Interviewer: The target is a putative translation initiation inhibitor from Alphaproteobacteria: MRYAISSGSPFEKIGGYSRAIVDDDWVFISGTSGYVEGETEADDAVGQTKKALEIISSTLAEAGGGLRDIVSLRVYVARREDILDIAKHLGTVFQDPRPTNTTVTCGFVNDEIKVEIEVTARIRK

The starting binder is a nanobody: QVQLVESGGGLVQTGDSLRLSCAASGRTSSIYIMGWFRQAPGKERELVAAIFVSSGITYYADFAKGRFTISRDNAKNMLYLRMSSLKPEDTAVYYCAADVLLSPTSLADSTTYWGQGTQVTVSS

Predicted starting complex, target first:
């Protein structure tokens, strides 16, 4: 069975996107930032990584899964200098088997955003 | 940060035309879509029309097709809704909304900003 988890945006139907798609055991989650306007605890890249994973974990929980079900990560990073610190944090979160990872640098439209994470998961029952 | 301010609402009669305006200010360069929504008393807020900022491609709800026109003045950061052939069922608070992308890689990674709303009342 395939169903969507909404982003909450009033435009998502026009833009043709969802926060996530659940298709049987598979969960596909759109890129997620941990930046929250006005919140200081996500001021650095590691803090934003933690917040993004919290949002992703909550989305996975709606589908009956968790971070342990993630098989693939795509990590978008604003600054090359932040990559090692982000990677070290991900190493504390993901342990055997670890998901695949592709990390690239990219520009964000908001200078405060340092990281965004896209996830594919498969829920094992 | 984006601020949206609507204007142009009012009391009109069936068959009249009315033009709503929405002024956008702040970090407007990241807006990728803008639109008009409306909410009548006791009803859910519903999309009226939307416009993609870059392409100018427009979308209209079925009830708006042929009667309403959405447009945008990029130089002034203004969004417009021209409503013609107004009916009593068009009576509602009309809201301007914009989605700002947080990332070039995901449309779902966006923040929605809303205006305060402007009342349109169409009498018979």
């Amino acid at each position: 069975m395939r169903y969507a988890i909404s982003s909450g945006s009033p435009f998502e139907k026009i833009g043709g996107y969802s926060r996530a798609i659940v298709d049987d055991d598979w969960v596909f989650i759109s890129g997620t930032s941990g930046y929250v306007e006005g919140e200081t605890e996500a001021d650095d890249a590691v803090g934003q990584t933690k917040k993004a994973l919290e949002i992703i974990s909550s989305t996975l929980a709606e589908a009956g899964g968790g971070l342990r079900d993630i098989v693939s990560l795509r990590v978008y990073v604003a600054r090359r200098e932040d990559i090692l610190d982000i990677a070290k944090h991900l190493g504390t979160v993901f342990q055997d088997p670890r998901p695949t990872n592709t990390t690239v640098t990219c520009g964000f439209v908001n200078d405060e955003i340092k990281v965004e994470i896209e996830v594919t998961a498969r829920i094992r029952k | 940060q984006v601020q949206l301010v609507e204007s142009g609402g009012g009391l009109v009669q069936t068959g009249d035309s009315l033009r709503l305006s929405c002024a956008a200010s702040g970090r407007t360069s990241s807006i990728y879509i803008m639109g008009w929504f409306r909410q009548a008393p006791g009803k859910e807020r519903e999309l009226v029309a939307a416009i993609f900022v870059s392409s100018g491609i427009t979308y209209y709800a079925d009830f708006a097709k042929g009667r309403f026109t959405i447009s945008r003045d990029n130089a002034k950061n203004m969004l417009y809704l021209r409503m013609s052939s107004l009916k009593p069922e068009d009576t509602a608070v009309y809201y301007c909304a914009a989605d700002v992308l947080l990332s070039p890689t995901s449309l779902a990674d966006s923040t929605t900003y809303w205006g305060q709303g402007t009342q349109v009342t169409v009498s018979s």

Where do they meet?

Designer: The structures and binding outcomes here are all computed predictions, not measurements. Numbering runs sequentially along each chain, without an antibody scheme. Binder framework and CDR residues cover a hydrophobic patch formed by target P10, F11 and I14. CDR3 also lies against target Y17 and reaches a polar area around G31, T32, S33 and E116.

Interviewer: What happens with L101A, L102R and A108M together in CDR3?

Designer: The variant ranks worse than the start. Originally, binder L101 grazes target V109, L102 rests on target I113, and A108 on target Y17. Afterward the binder has no reliable placement, and the three effects can't be separated.

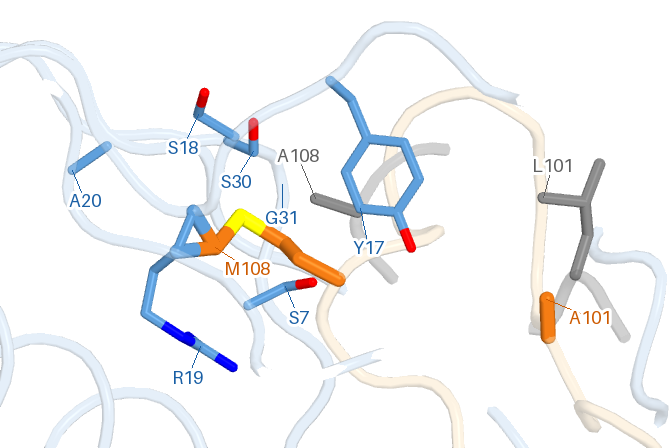
A108M and L101A, with old side chains gray and new ones orange, near target Y17, R19 and G31 in blue. The close-ups each come from a single predicted structure, whose polar contacts are dashed; the discussion ignores those that don't recur across predictions.

Interviewer: And D109Y, in the same loop?

Designer: It is predicted to weaken binding. The aspartate sits against target T32, S33 and E116, hydrogen bonding to the side chain and backbone of S33. Tyrosine removes a negative charge beside the acidic E116, but yields no dependable pose. Its ring may be too large for this spot.

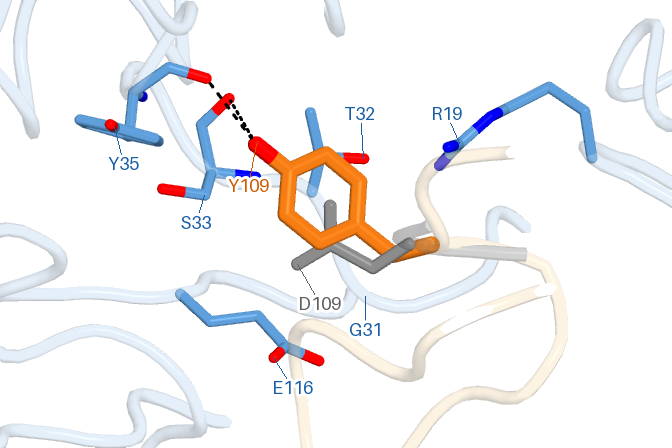
D109Y beside target T32, S33 and E116.

Interviewer: How about A108F, S110I and T112M in CDR3?

Designer: That scores far below the start. Binder A108 contacts target Y17, S110 brushes it, and T112 lies on target P10. With three larger, hydrophobic side chains, no convincing complex emerges. Crowding is plausible, though I can't say where.

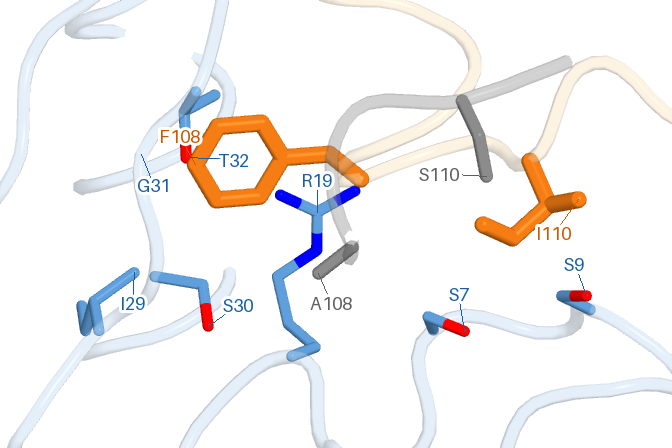
A108F and S110I, with the variant laid onto the earlier design's pose, near target S7, R19 and G31.

Interviewer: What about A50I and Y59D in CDR2, with T105Y in CDR3?

Designer: The calculation disfavors them. Binder I50 keeps target F11 and adds I14, but both D59 and framework L47 lose contact with I14. Binder Y105 stays on target Y76 and reaches C106, while giving up threonine's hydrogen bond to target E116. The losses seem to outweigh the new packing.

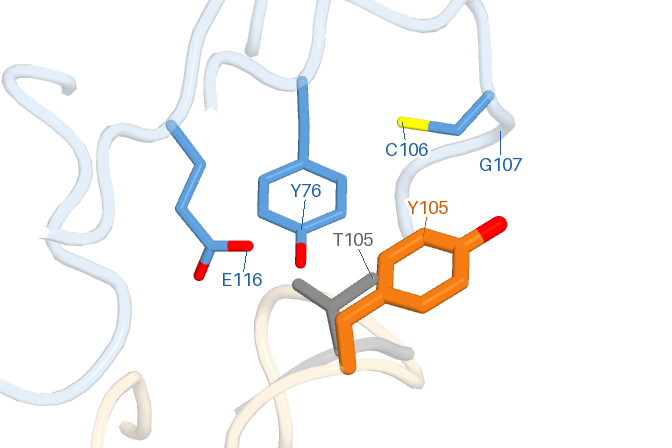
T105Y among target Y76, C106, G107 and E116.

Interviewer: Suppose the only replacement is T112E.

Designer: It ranks worse than the start. Threonine rests against target P10, whereas the glutamate variant can't be placed with confidence. A negative charge may be unwelcome at the rim of the hydrophobic patch.

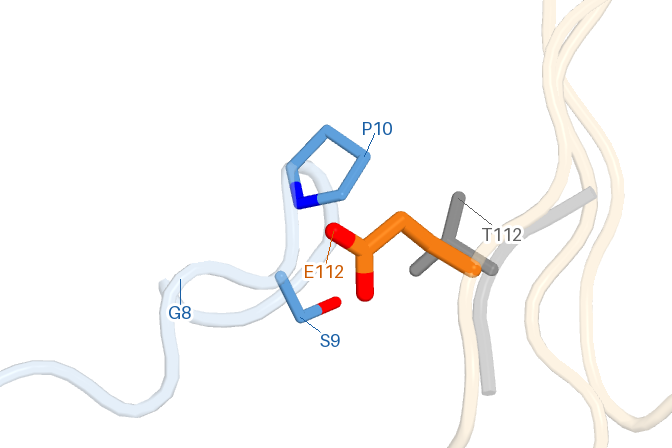
T112E near target G8, S9 and P10.

Interviewer: What does D109R do?

Designer: It is predicted to diminish binding. Arginine could in principle pair with target E116, yet the aspartate's bonded arrangement at target S33 gives way to an uncertain pose. As with tyrosine, size may be the obstacle.

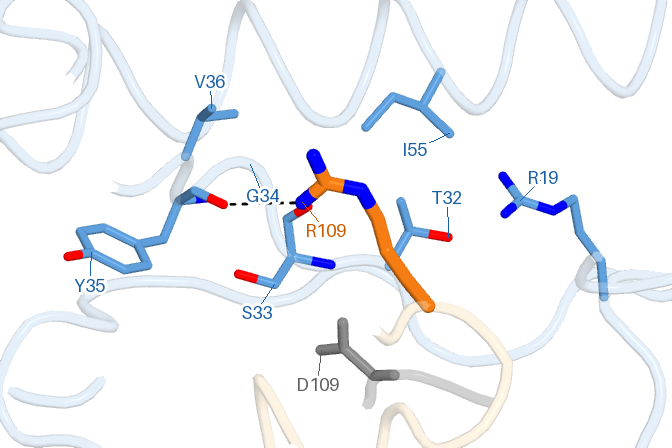
D109R with target R19, T32, S33 and Y35.

Interviewer: And D99L, near the beginning of CDR3?

Designer: That is predicted to strengthen binding, and it becomes the current lead. The aspartate hydrogen bonds to target S9 and Y17 while lying against F11. Leucine gives up those bonds and keeps F11. Binder T112 also reaches F11, although A50 leaves it and D109 leaves target T32. Burying a charge beside a phenyl ring probably costs more than the hydrogen bonds repay.

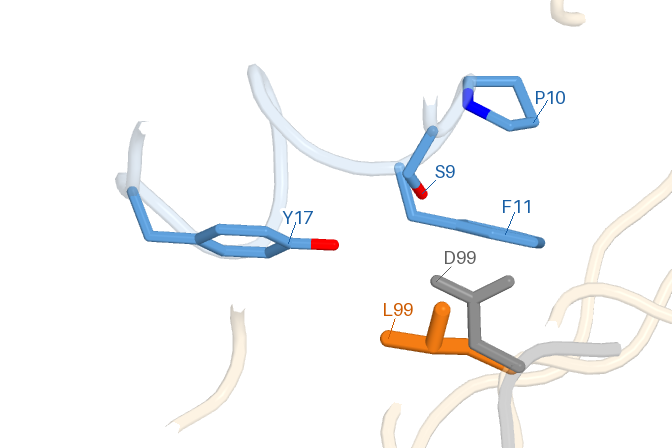
D99L among target S9, P10, F11 and Y17.

Interviewer: On that background, what about R27K and G35N in CDR1, plus D109T?

Designer: The variant ranks far worse than the current lead. Beforehand, binder R27 has a hydrogen bond to target N110 and a salt bridge to target E112, G35 just reaches target F11, and D109 bonds to target S33. All three sites change at once and no trustworthy pose remains, so the cause is unresolved.

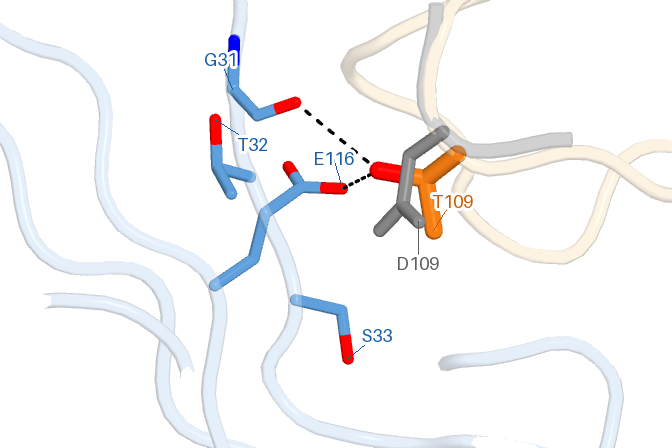
D109T beside target G31, T32, S33 and E116.

Interviewer: How does T112F fare?

Designer: It scores about level with the current lead, so threonine stays. Contact shifts from target P10 and F11 to G8, S9 and P10, apparently an even trade. Since a ring fits here, glutamate's problem is more likely charge than size.

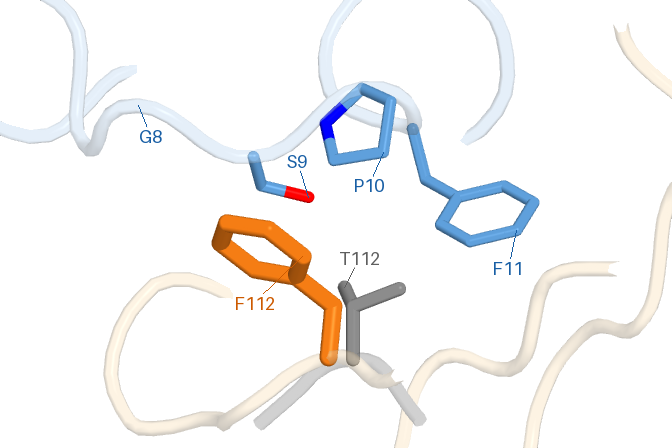
T112F along target G8, S9, P10 and F11.

Interviewer: And T105P?

Designer: It scores below the current lead. Threonine touches target Y76 and hydrogen bonds to E116, while proline, with no hydrogen bond donor, makes no lasting contact. Binder P104 also loses target F108, though Y113 gains packing against target E37. Both replacements at 105 forfeit the E116 bond, which suggests that it matters.

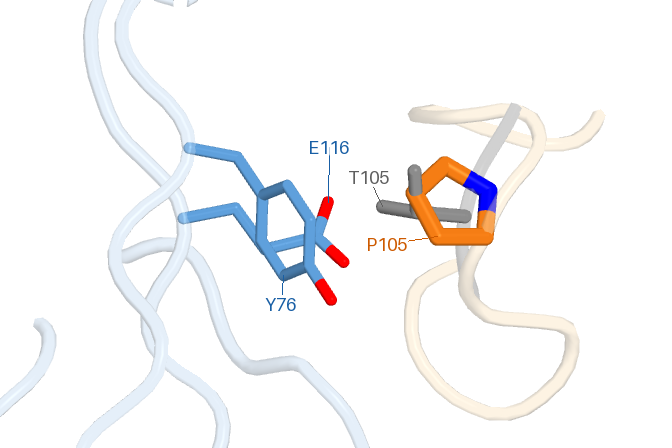
T105P near target Y76 and E116.

Interviewer: What comes of combining P104G, D109N and T111R in CDR3?

Designer: They are predicted to boost binding, and all three join D99L in the current lead. Binder N109 stays against target S33 and hydrogen bonds to E116, where aspartate puts like charges together, although the S33 hydrogen bonds drop out. Binder R111 forms a salt bridge with target E37, where threonine has no stable partner. Binder G104 surrenders proline's packing on target G107 and F108 and only skims V109.

Nearby, binder L102 moves its backbone hydrogen bond from target V109 to N110 and loses target Y35 and I113. Binder S103 takes up backbone pairing with V109, and L99 gains target Y17. Relief of charge repulsion is an attractive explanation, but no single replacement can take the credit.

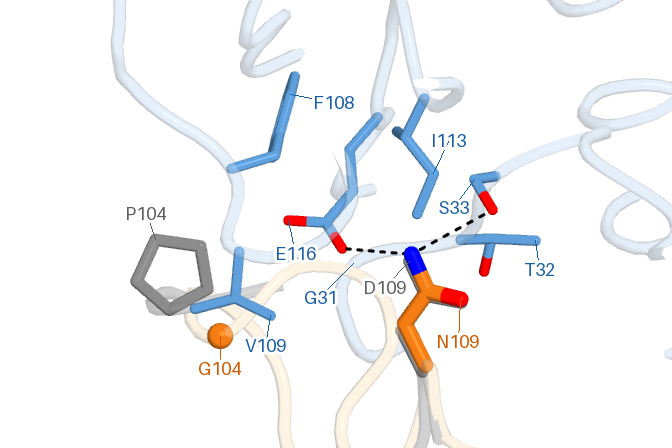
D109N and P104G with target S33, F108, V109 and E116.

Interviewer: What about S106Y, in the middle of that loop?

Designer: The calculation strongly disfavors it. Serine nestles against target G31 and hydrogen bonds to its backbone. The tyrosine variant finds no reliable placement, probably because so close an approach leaves no room for a ring.

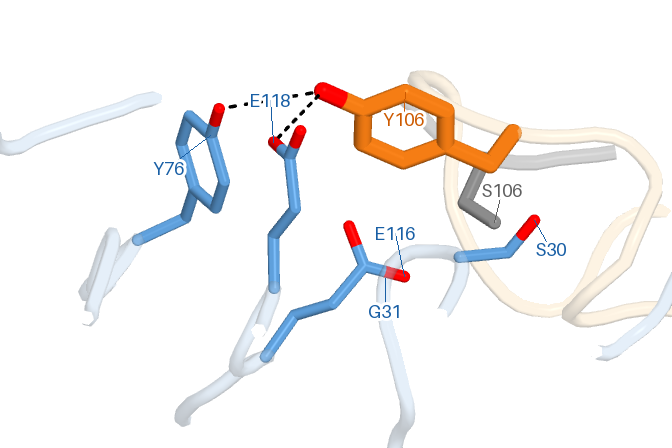
S106Y near target S30, G31, Y76 and E116.

Interviewer: And L102Q?

Designer: It ranks better and is carried into the current lead. Glutamine keeps leucine's backbone pairing with target N110 and adds another hydrogen bond to that residue. Since leucine has already lost its hydrophobic partners, an amide plausibly suits the position better. Binder N109 also gains target T32 and a bond to the G31 backbone. Binder R27 settles against N110 but loses its salt bridge to target E112, while T105 and A108 lose packing on target F108 and Y17, respectively.

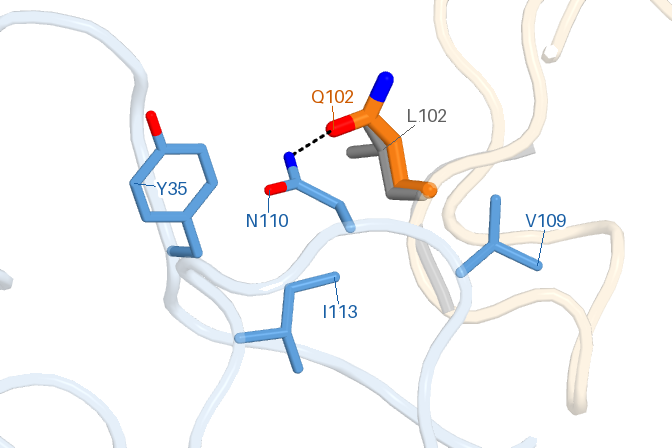
L102Q beside target Y35, V109, N110 and I113.

Interviewer: What if the binder takes S30T and G35N in CDR1, along with Q102L?

Designer: That scores far below the current lead. Binder S30 and G35 lightly touch target V109 and F11, respectively, and Q102 bonds to target N110. The variant's pose is too uncertain to read. Restoring leucine presumably contributes, and G35N appears in another large drop, though it isn't isolated in either.

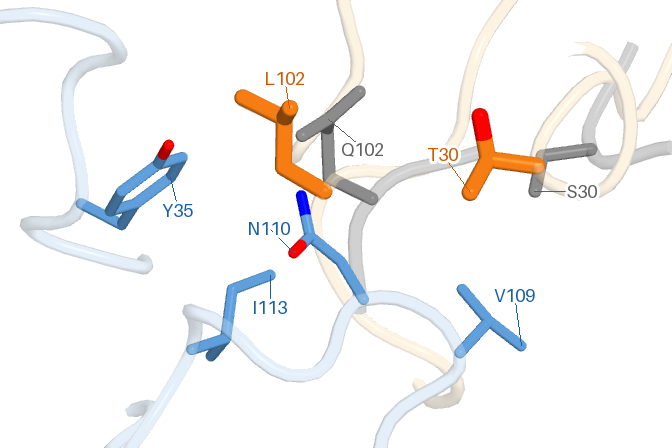
Binder Q102L and S30T near target Y35, V109, N110 and I113.

Interviewer: How do R27W, L99M and A108S compare?

Designer: Together they rank worse than the current lead. Binder W27 lies on target N110 without arginine's hydrogen bonds to it and to the V109 backbone. M99 touches target F11 and Y17, as leucine does. Where alanine makes only glancing contact, S108 meets target Y17 and hydrogen bonds to target R19, S30 and G31. Binder Q1, S106 and S110 gain hydrogen bonds too, while T112 loses its bond to target S9. Given those gains, the contacts don't readily explain the result.

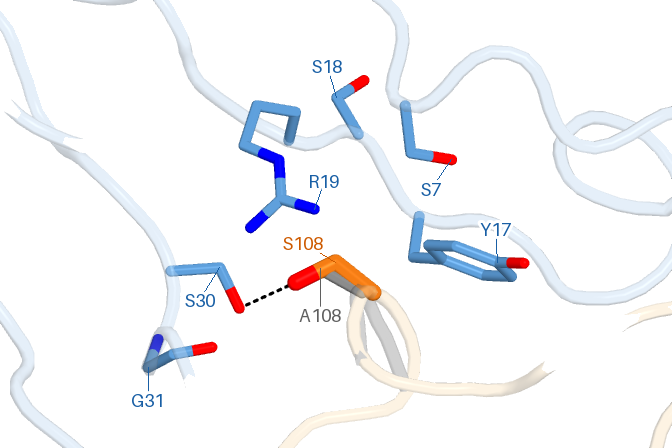
A108S among target Y17, R19, S30 and G31.

Interviewer: And G35V alone?

Designer: It is predicted to weaken binding greatly. Valine presses on target F11, which glycine only brushes. Binder I33 gains target I14, but F37 loses F11, L99 loses target Y17, and Q1 loses its bond to target E37. Glycine probably leaves space that F11 needs, which would also fit both variants containing G35N.

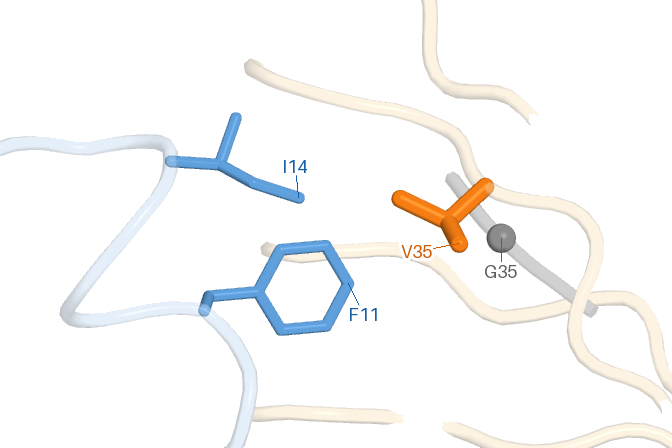
G35V beside target F11 and I14.

Interviewer: Which design ranks best overall?

Designer: The one carrying D99L, L102Q, P104G, D109N and T111R, all in CDR3. It ranks far better than the start, and its interface is predicted with confidence.

Its sequence is: QVQLVESGGGLVQTGDSLRLSCAASGRTSSIYIMGWFRQAPGKERELVAAIFVSSGITYYADFAKGRFTISRDNAKNMLYLRMSSLKPEDTAVYYCAALVLQSGTSLANSRTYWGQGTQVTVSS

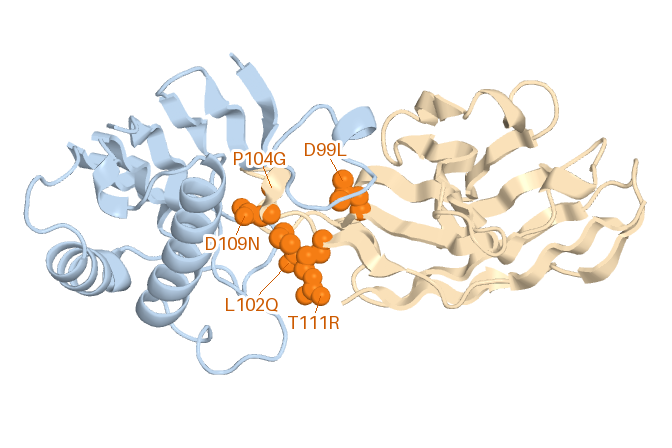
The whole final complex, with the target pale blue, the binder pale orange and side chains that differ from the start as orange spheres.

Interviewer: So what does this target want from a binder?

Designer: The predictions favor a hydrophobic cradle for target F11, made from binder I33, F37, A97 and L99, with glycine at 35 apparently leaving room. Binder L47, F52 and Y59 cover target I14, while F37, T112 and W114 cover target P10. Threonine and phenylalanine serve about equally at 112.

Around target G31, S33 and E116, they favor compact, neutral hydrogen bonding side chains: binder S103, T105, S106 and N109. Target N110 suits polar partners, namely binder Q102 and R27. Binder L107 rests on target Y17, and Y113 bonds to target E37. The support for G104, N109 and R111 applies to them as a set.

The calculation disfavors adding a side chain at binder 35, acidic residues at 99 or 112, proline at 105, and bulk at 106 or 109. It can also rank a variant lower despite added contacts, so each new contact has to be weighed against those it displaces.